Interviewer: The target is a DUF664 domain-containing protein from a Chloroflexota bacterium, with this sequence: MMSSLSTIKTLFEYNCWANRRMLAACAGLTVEEWSREVNQSWGSVHKLLTHMFAAETVWLARWMGTSPKALRQAADFPTYGDLVRAWEGLNAETELFIAGCDEKALKREVAYTNTKGETRTFPLGQLMLHVANHATHHRGELAAMLSSFGVDHPEDDLLWYLRELKEGK

The starting design is an 80-residue minibinder: LKEAAQFMGDFSVLNAGSPNPLSKELMKLAVLFWSLSVKALNEEDDGNKEAAEEYRKQMVATADEFMRIHAEWEAEQAAR

Predicted starting complex, target first:
């Protein structure tokens, strides 16, 4: 039986694993493919990946009790390499935060101000579930973009991660 | 302590993932500060006022160290 803490840790281990796999699938993109505007939603792989990174930085700050006013933009990370290095650092920071969580921390109410200026309050554990689920949504969008370029992408769903854990990987 | 938390949070968003060693240390202090704050709140909820105050003293020390290292970080940025 998984506790709430164990469930959240599994989800964030999965989230890091899935992000790394999808980011690695982007390593071979040409500059044109990286920047290609493919839809009206997130536009390009560059913009989508930057949004995914930036959203997680904002959520980490919110979990620590602040309401940041700014989001990092694609211009802050001009190249694939810039974003990979920043994201590796963010993953380490997130892992440190999660290691500091216990079951009581997950039940603590976290108040934050959204981009519309509205105050919201939820238990930390629910916000962590939201972030992991939201990242999965964006990885699906990324997969669709990569497929439209004819670029292979790996299996990144939670079940594939759980199978790797069973196999010792 | 509220002002320190806000300052640390703003720093963390603007400098997330930085390879700068001082930025990495500042992020570790920000997470430690948060962890201590949760422990203080938990002890307060349990009625352990002395333990809660001890955690708050550690939070103050952590914030002071953050500000000291942040001043080093600022000096490095200015020297670039």
């Amino acid at each position: 039986m998984m506790s709430s803490l164990s469930t959240i840790k599994t989800l964030f281990e999965y989230n890091c694993w899935a992000n790394r796999r999808m980011l690695a699938a982007c390593a071979g993109l040409t500059v044109e493919e990286w920047s290609r505007e493919v839809n009206q939603s997130w536009g390009s792989v560059h913009k989508l990946l930057t949004h995914m990174f930036a959203a997680e930085t904002v959520w980490l700050a919110r979990w620590m009790g602040t309401s940041p006013k700014a989001l990092r933009q694609a211009a802050d990370f001009p190249t694939y390499g810039d974003l990979v290095r920043a994201w590796e650092g963010l993953n380490a920071e997130t892992e440190l935060f999660i290691a500091g969580c216990d079951e009581k921390a997950l039940k603590r109410e976290v108040a934050y101000t959204n981009t519309k200026g509205e105050t919201r309050t939820f238990p930390l554990g629910q916000l962590m579930l939201h972030v992991a689920n939201h990242a999965t949504h964006h990885r699906g969008e990324l997969a669709a973009m990569l497929s439209s370029f004819g670029v292979d992408h790996p299996e990144d769903d939670l079940l594939w991660y759980l199978r790797e854990l069973k196999e010792g990987k | 302590l509220k002002e320190a938390a806000q300052f640390m949070g703003d720093f963390s968003v603007l400098n997330a993932g930085s390879p700068n060693p001082l930025s990495k240390e500042l992020m570790k202090l920000a997470v430690l500060f948060w962890s201590l704050s949760v422990k203080a709140l938990n002890e307060e909820d349990d009625g352990n006022k002395e333990a809660a105050e001890e955690y708050r003293k550690q939070m103050v020390a952590t914030a002071d160290e953050f500000m000291r290292i942040h001043a080093e970080w600022e000096a490095e940025q200015a020297a670039r």

Where does it sit?

Designer: The binder's first helix lies against a target loop carrying Pro68 and Arg72. Its second helix covers the target's hydrophobic Met64, Leu96 and Phe97, then reaches the positively charged Lys104 and Arg108. All structures and binding outcomes here are predictions, with no affinity measurements behind them.

Interviewer: What does the first step, Q6E, do?

Designer: It is predicted to leave binding about the same, so the starting design remains the current lead. In the binder's first helix, Gln6 grazes the target's Thr66 and Ser67, and Glu6 grazes only Thr66. With so little contact, the added charge seems to matter little.

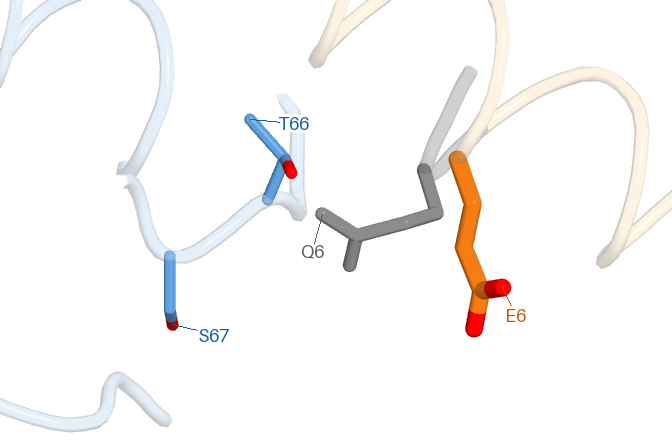
Q6E beside the target's Thr66 and Ser67, with the old side chain gray, the new one orange and target residues blue. The close-ups each come from a single predicted structure, whose polar contacts are dashed; the text counts only contacts that most of the models share.

Interviewer: And V13D+L41I?

Designer: That pair is predicted to bind worse and is dropped. The binder's Val13 rests against the target's Pro68, while Leu41, in the second helix, meets the target's Arg108. The variant cannot be placed reliably. A charge against proline's nonpolar ring could be costly, but neither mutation is tested alone.

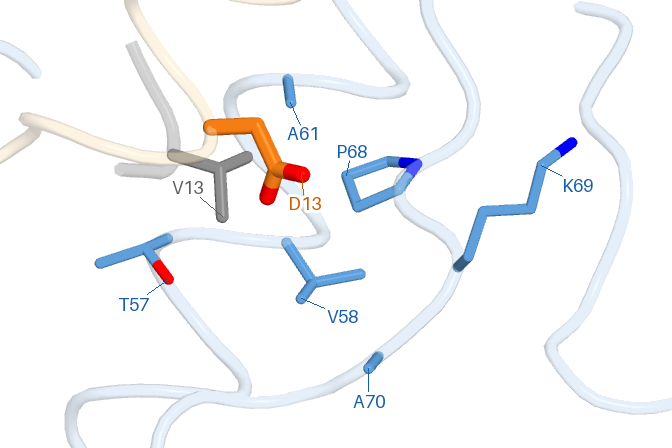
V13D with the target's Val58, Pro68 and Ala70.

Interviewer: What about A5R+M27F?

Designer: It is predicted to bind far more tightly and becomes the current lead. The binder's Ala5 only brushes the target's Thr66, whereas Arg5 lies along Gly65 and Thr66 and hydrogen-bonds to the Met64 backbone. In the second helix, Met27 contacts the target's Glu93, and Phe27 adds Leu60, Met64 and Leu96, suggesting that the ring fills a hydrophobic hollow. The binder's Val38 also gains contact with the target's Arg108. Either mutation, or both, could supply the gain.

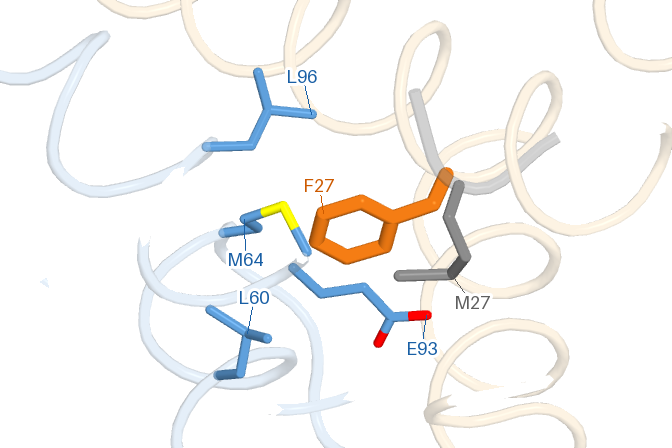
M27F among the target's Leu60, Met64, Glu93 and Leu96.

Interviewer: How does D10E+V13K fare?

Designer: By the score it is far inferior, so the lead stays. The binder's Asp10 skims the target's Pro68 and Lys69, while Val13 contacts Pro68 and hydrogen-bonds through its backbone to the target's Arg72. No dependable binding arrangement emerges for the variant. Lysine may suit that nonpolar spot poorly, especially with positive target residues nearby.

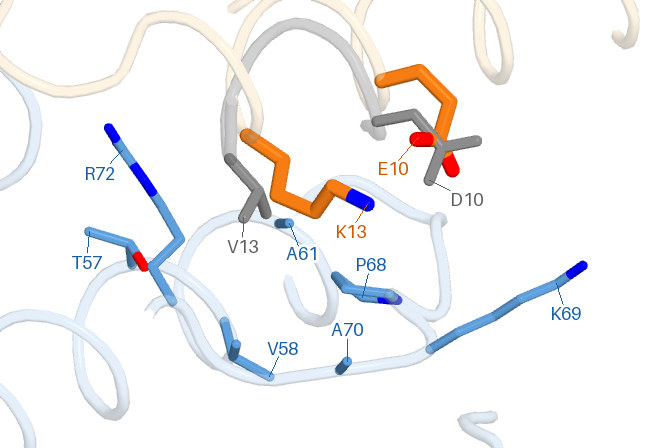
D10E+V13K near the target's Pro68, Lys69 and Arg72.

Interviewer: What happens with R5A+D10I?

Designer: This step is predicted to destabilize the complex greatly and is discarded. The binder's Ala5 loses arginine's hydrogen bond to the target's Met64 backbone and its close fit against Gly65 and Thr66. Ala5 and Ile10 both merely graze Thr66, so apparently nothing replaces that hold on the loop.

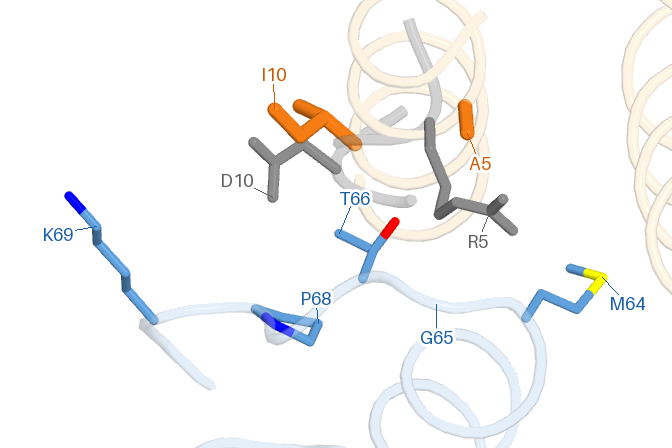
R5A+D10I along the target's Met64, Gly65, Thr66, Pro68 and Lys69.

Interviewer: And L41Y?

Designer: Predicted binding is much weaker, and leucine stays. The binder's Leu41 leans on the target's Arg108, but Tyr41 finds no lasting contact. Arg108 also loses its hydrogen bond with the binder's Asn42 and its salt bridge with Asp45, though it gains a hydrogen bond with the binder's Ser37. Leucine may help position the arginine for its polar partners.

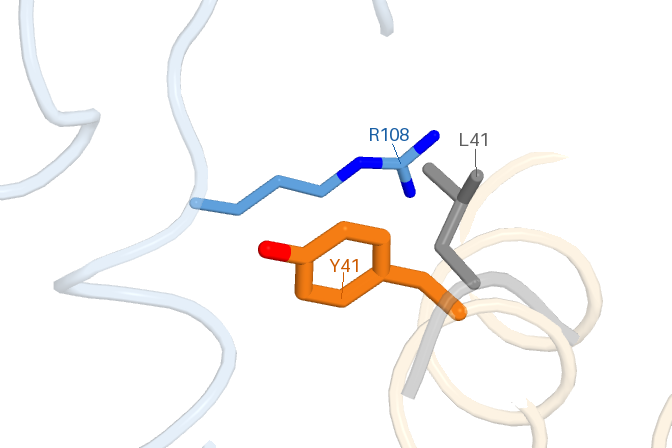
L41Y beside the target's Arg108.

Interviewer: What does R5N+D10N do?

Designer: It is about level by the score, so the lead is unchanged. The binder's Asn5 keeps contact with the target's Thr66 and hydrogen-bonds to the backbone of Gly65 instead of Met64. Asn10 forms a hydrogen bond to the target's Lys69 backbone, which Asp10 lacks. These bonds may offset the loss of arginine, since a loop's exposed backbone can accept various polar partners.

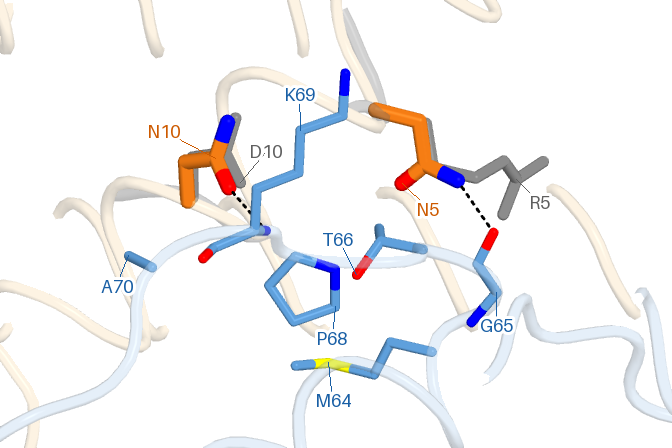
R5N+D10N with the target's Met64, Gly65, Thr66 and Lys69.

Interviewer: How about V13G+A16G?

Designer: It is predicted to bind far worse and is set aside. The binder's Val13 contacts the target's Pro68, and Ala16, in the binder's loop, contacts the target's Thr57. The glycines give up both. A backbone hydrogen bond to the target's Arg72 appears at Gly16, but those from the binder's positions 13 and 14 vanish, and contacts shift farther away too. Glycine removes nonpolar surface and adds flexibility, and either could hurt.

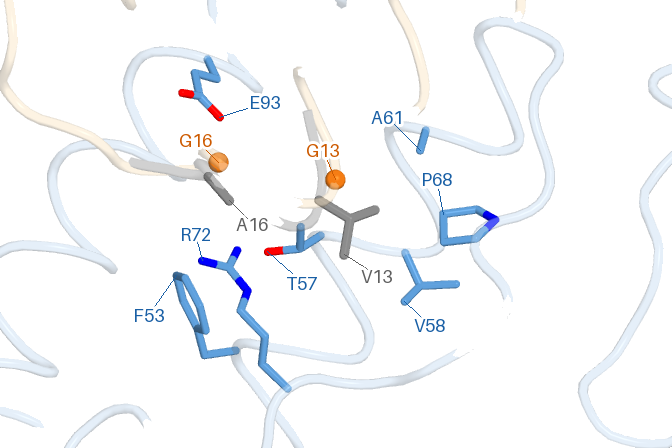
V13G+A16G near the target's Thr57, Pro68 and Arg72.

Interviewer: And F27Y+D45Q?

Designer: The pair is predicted to destabilize the complex strongly, so neither is kept. The binder's Tyr27 retains phenylalanine's contacts and adds a hydrogen bond to the target's Glu93 backbone. Farther along that helix, Gln45 offers the target's Arg108 a hydrogen bond in place of a salt bridge. Losing the charge could be the cost, as could burying a hydroxyl.

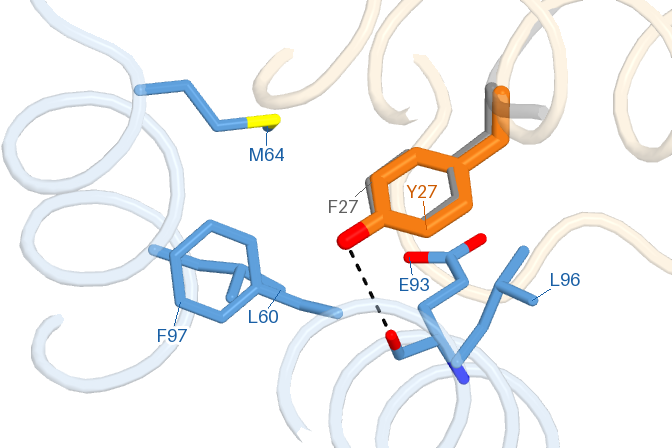
F27Y among the target's Leu60, Met64, Glu93 and Leu96.

Interviewer: What comes of L14K+F27E?

Designer: It is expected to bind far more weakly, and the lead holds. The variant has no trustworthy placement. In the lead, Leu14 hydrogen-bonds to the target's Arg72 through its backbone, which lysine could also do in principle. Replacing the binder's Phe27 with an acid, amid the target's hydrophobic residues and beside its Glu93, seems the likelier problem.

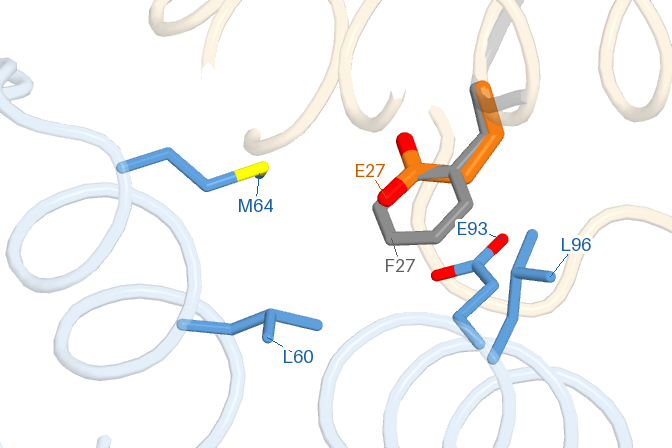
F27E, laid onto the earlier design's pose, with the target's Leu60, Met64, Glu93 and Leu96.

Interviewer: What about Q6E+D10E?

Designer: Together they are predicted to bind better, and this becomes the current lead. The binder's Glu6 keeps the hydrogen bond that Gln6 now makes to the target's Ser67 backbone, and adds contact with Thr66. Where Asp10 hardly reaches, Glu10 settles against the target's Pro68 and Lys69 and hydrogen-bonds to the Lys69 and Ala70 backbone. Its extra length plausibly helps, though the step doesn't isolate it. The gain comes despite the binder's Trp34 losing a hydrogen bond to the target's Trp63 backbone.

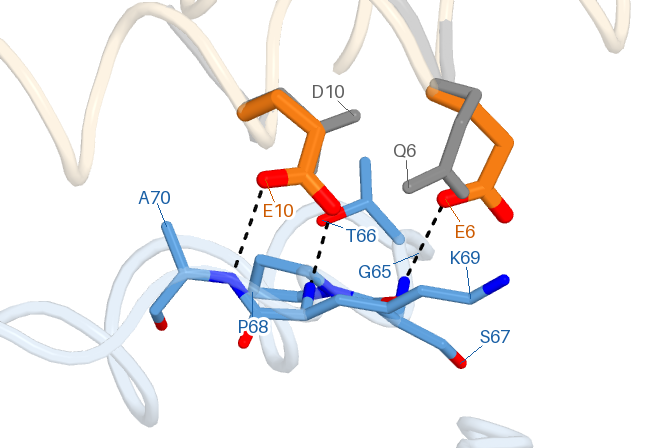
Q6E+D10E along the target's loop from Gly65 to Ala70.

Interviewer: And A30F?

Designer: This mutation is predicted to stabilize the complex and joins the lead. In the binder's second helix, Ala30 scarcely reaches the target's Met64, while Phe30 fits against Ala61, Met64 and Thr66. The binder's Val31 gains contact with Met64 too. The ring probably covers surface that alanine leaves open.

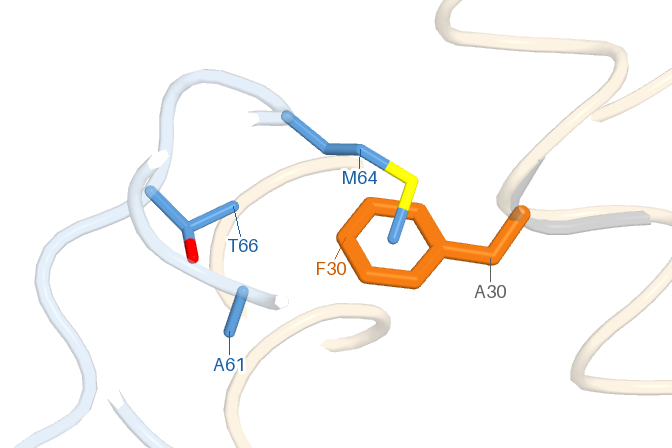
A30F with the target's Ala61, Met64 and Thr66.

Interviewer: How does W34V fare?

Designer: It is predicted to bind more weakly, so tryptophan stays. The binder's Trp34 spans the target's Met64, Phe97, Gly100, Cys101 and Ala105, whereas Val34 reaches only Met64. The binder also loses Val38's contact with the target's Ala105 and Asp45's salt bridge to Arg108. Valine appears too small for this broad patch.

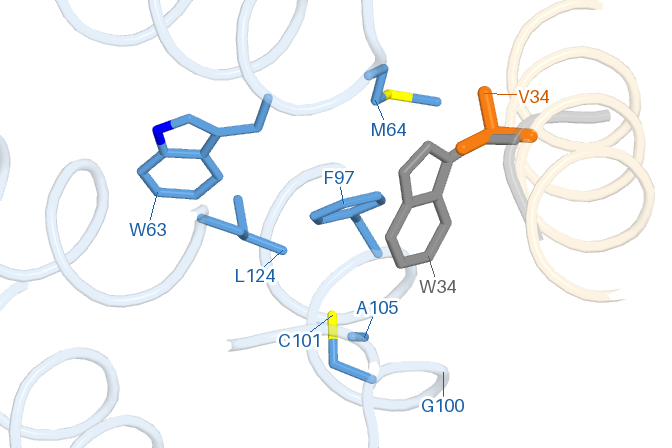
W34V among the target's Met64, Phe97, Gly100, Cys101 and Ala105.

Interviewer: What does F27Y+D45E do?

Designer: Predicted binding is essentially unchanged, as is the lead. The binder's Tyr27 again keeps the ring's contacts and bonds to the target's Glu93 backbone, while Glu45 preserves the salt bridge to the target's Arg108. That points to lost charge as the trouble in F27Y+D45Q, although the lead has changed in between.

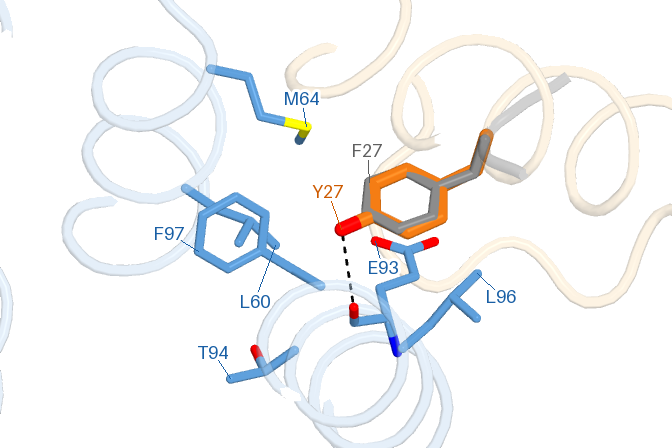
F27Y beside the target's Leu60, Met64, Glu93 and Leu96.

Interviewer: And A16N?

Designer: It roughly ties with the lead by the score and isn't adopted. The binder's Asn16 keeps alanine's contact with the target's Thr57, adds Leu90 and Glu93, and hydrogen-bonds to Glu93 and, through its own backbone, Arg72. The contacts don't explain why no gain follows.

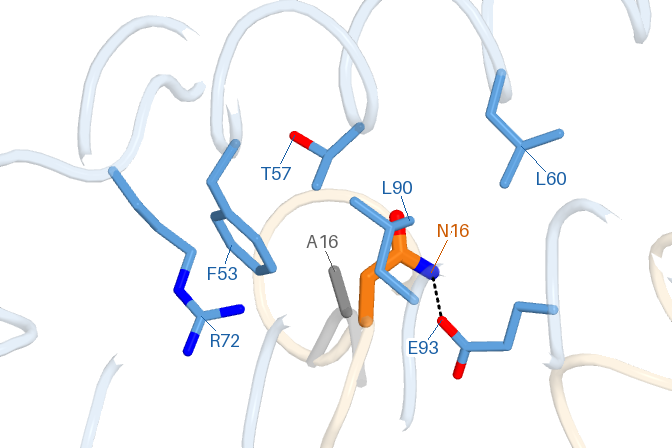
A16N near the target's Thr57, Arg72, Leu90 and Glu93.

Interviewer: What happens with G17P+F30M?

Designer: It is far inferior by the score and is dropped. In the lead, the binder's loop residue Gly17 hydrogen-bonds through its backbone to the target's Glu93, and Phe30 covers the target's Ala61, Met64 and Thr66. The variant's position is uncertain. Proline restricts the backbone and lacks an amide hydrogen, and methionine lacks the flat ring, so either might be responsible.

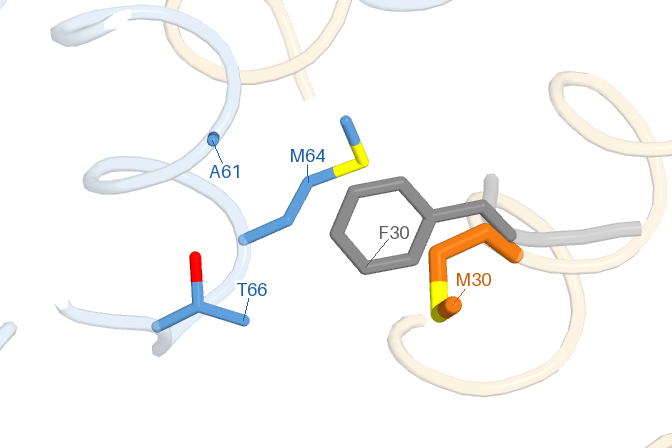
F30M, laid onto the earlier design's pose, with the target's Ala61, Met64 and Thr66.

Interviewer: How about V13P+N15Q?

Designer: The pair is predicted to bind much worse, and the lead stands. The binder's Val13 now nestles against the target's Val58, Pro68 and Ala70, while Asn15 only skims the target's Arg72 and Glu93. No reliable complex is modelled for the variant. Proline may distort the first helix, though a cost from glutamine can't be excluded.

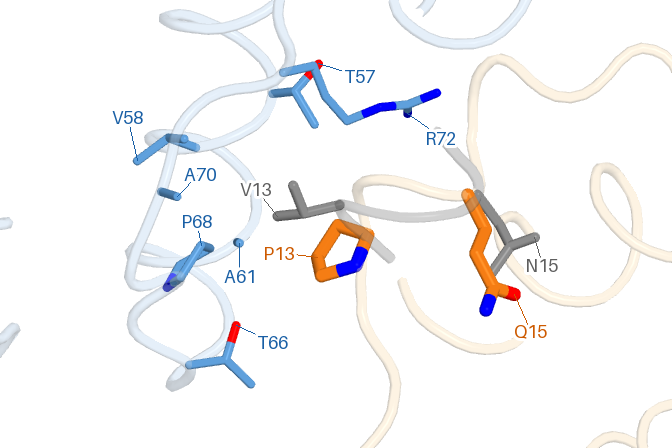
V13P+N15Q with the target's Val58, Pro68, Ala70 and Arg72.

Interviewer: Which design is best overall?

Designer: The one carrying A5R+Q6E+D10E+M27F+A30F. It is predicted to bind far better than the start, with a confidently modelled interface. Its sequence is: LKEAREFMGEFSVLNAGSPNPLSKELFKLFVLFWSLSVKALNEEDDGNKEAAEEYRKQMVATADEFMRIHAEWEAEQAAR

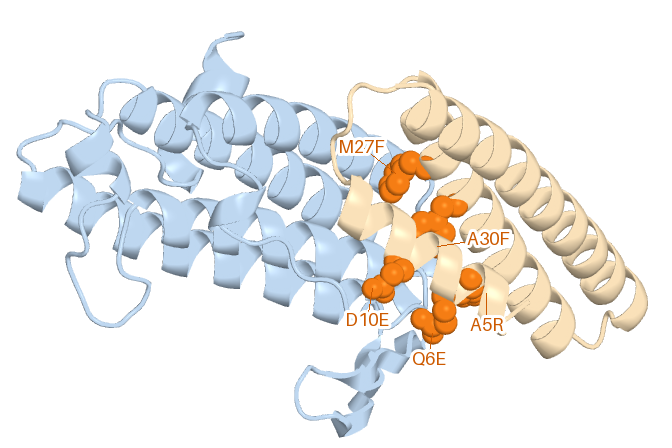
The whole final complex, with the target pale blue, the binder pale orange and side chains that differ from the start as orange spheres.

Interviewer: What does this target want from a binder?

Designer: The predictions favor aromatic side chains around the target's Met64: the binder's Phe27, Phe30 and Trp34, with tyrosine apparently tolerable at 27. Along the target's loop they favor polar side chains that reach its backbone, as the binder's Arg5, Glu6 and Glu10 do, plus a compact, nonpolar Val13 against the target's Pro68. At the target's Arg108, they favor leucine at binder position 41 and probably an acid at 45.

They argue against shrinking the binder's Trp34 to valine or putting tyrosine at 41. On the less certain evidence of paired mutations, they also disfavor charge, glycine or proline at 13, an acid at 27, proline at 17, and nonpolar residues at both 5 and 10.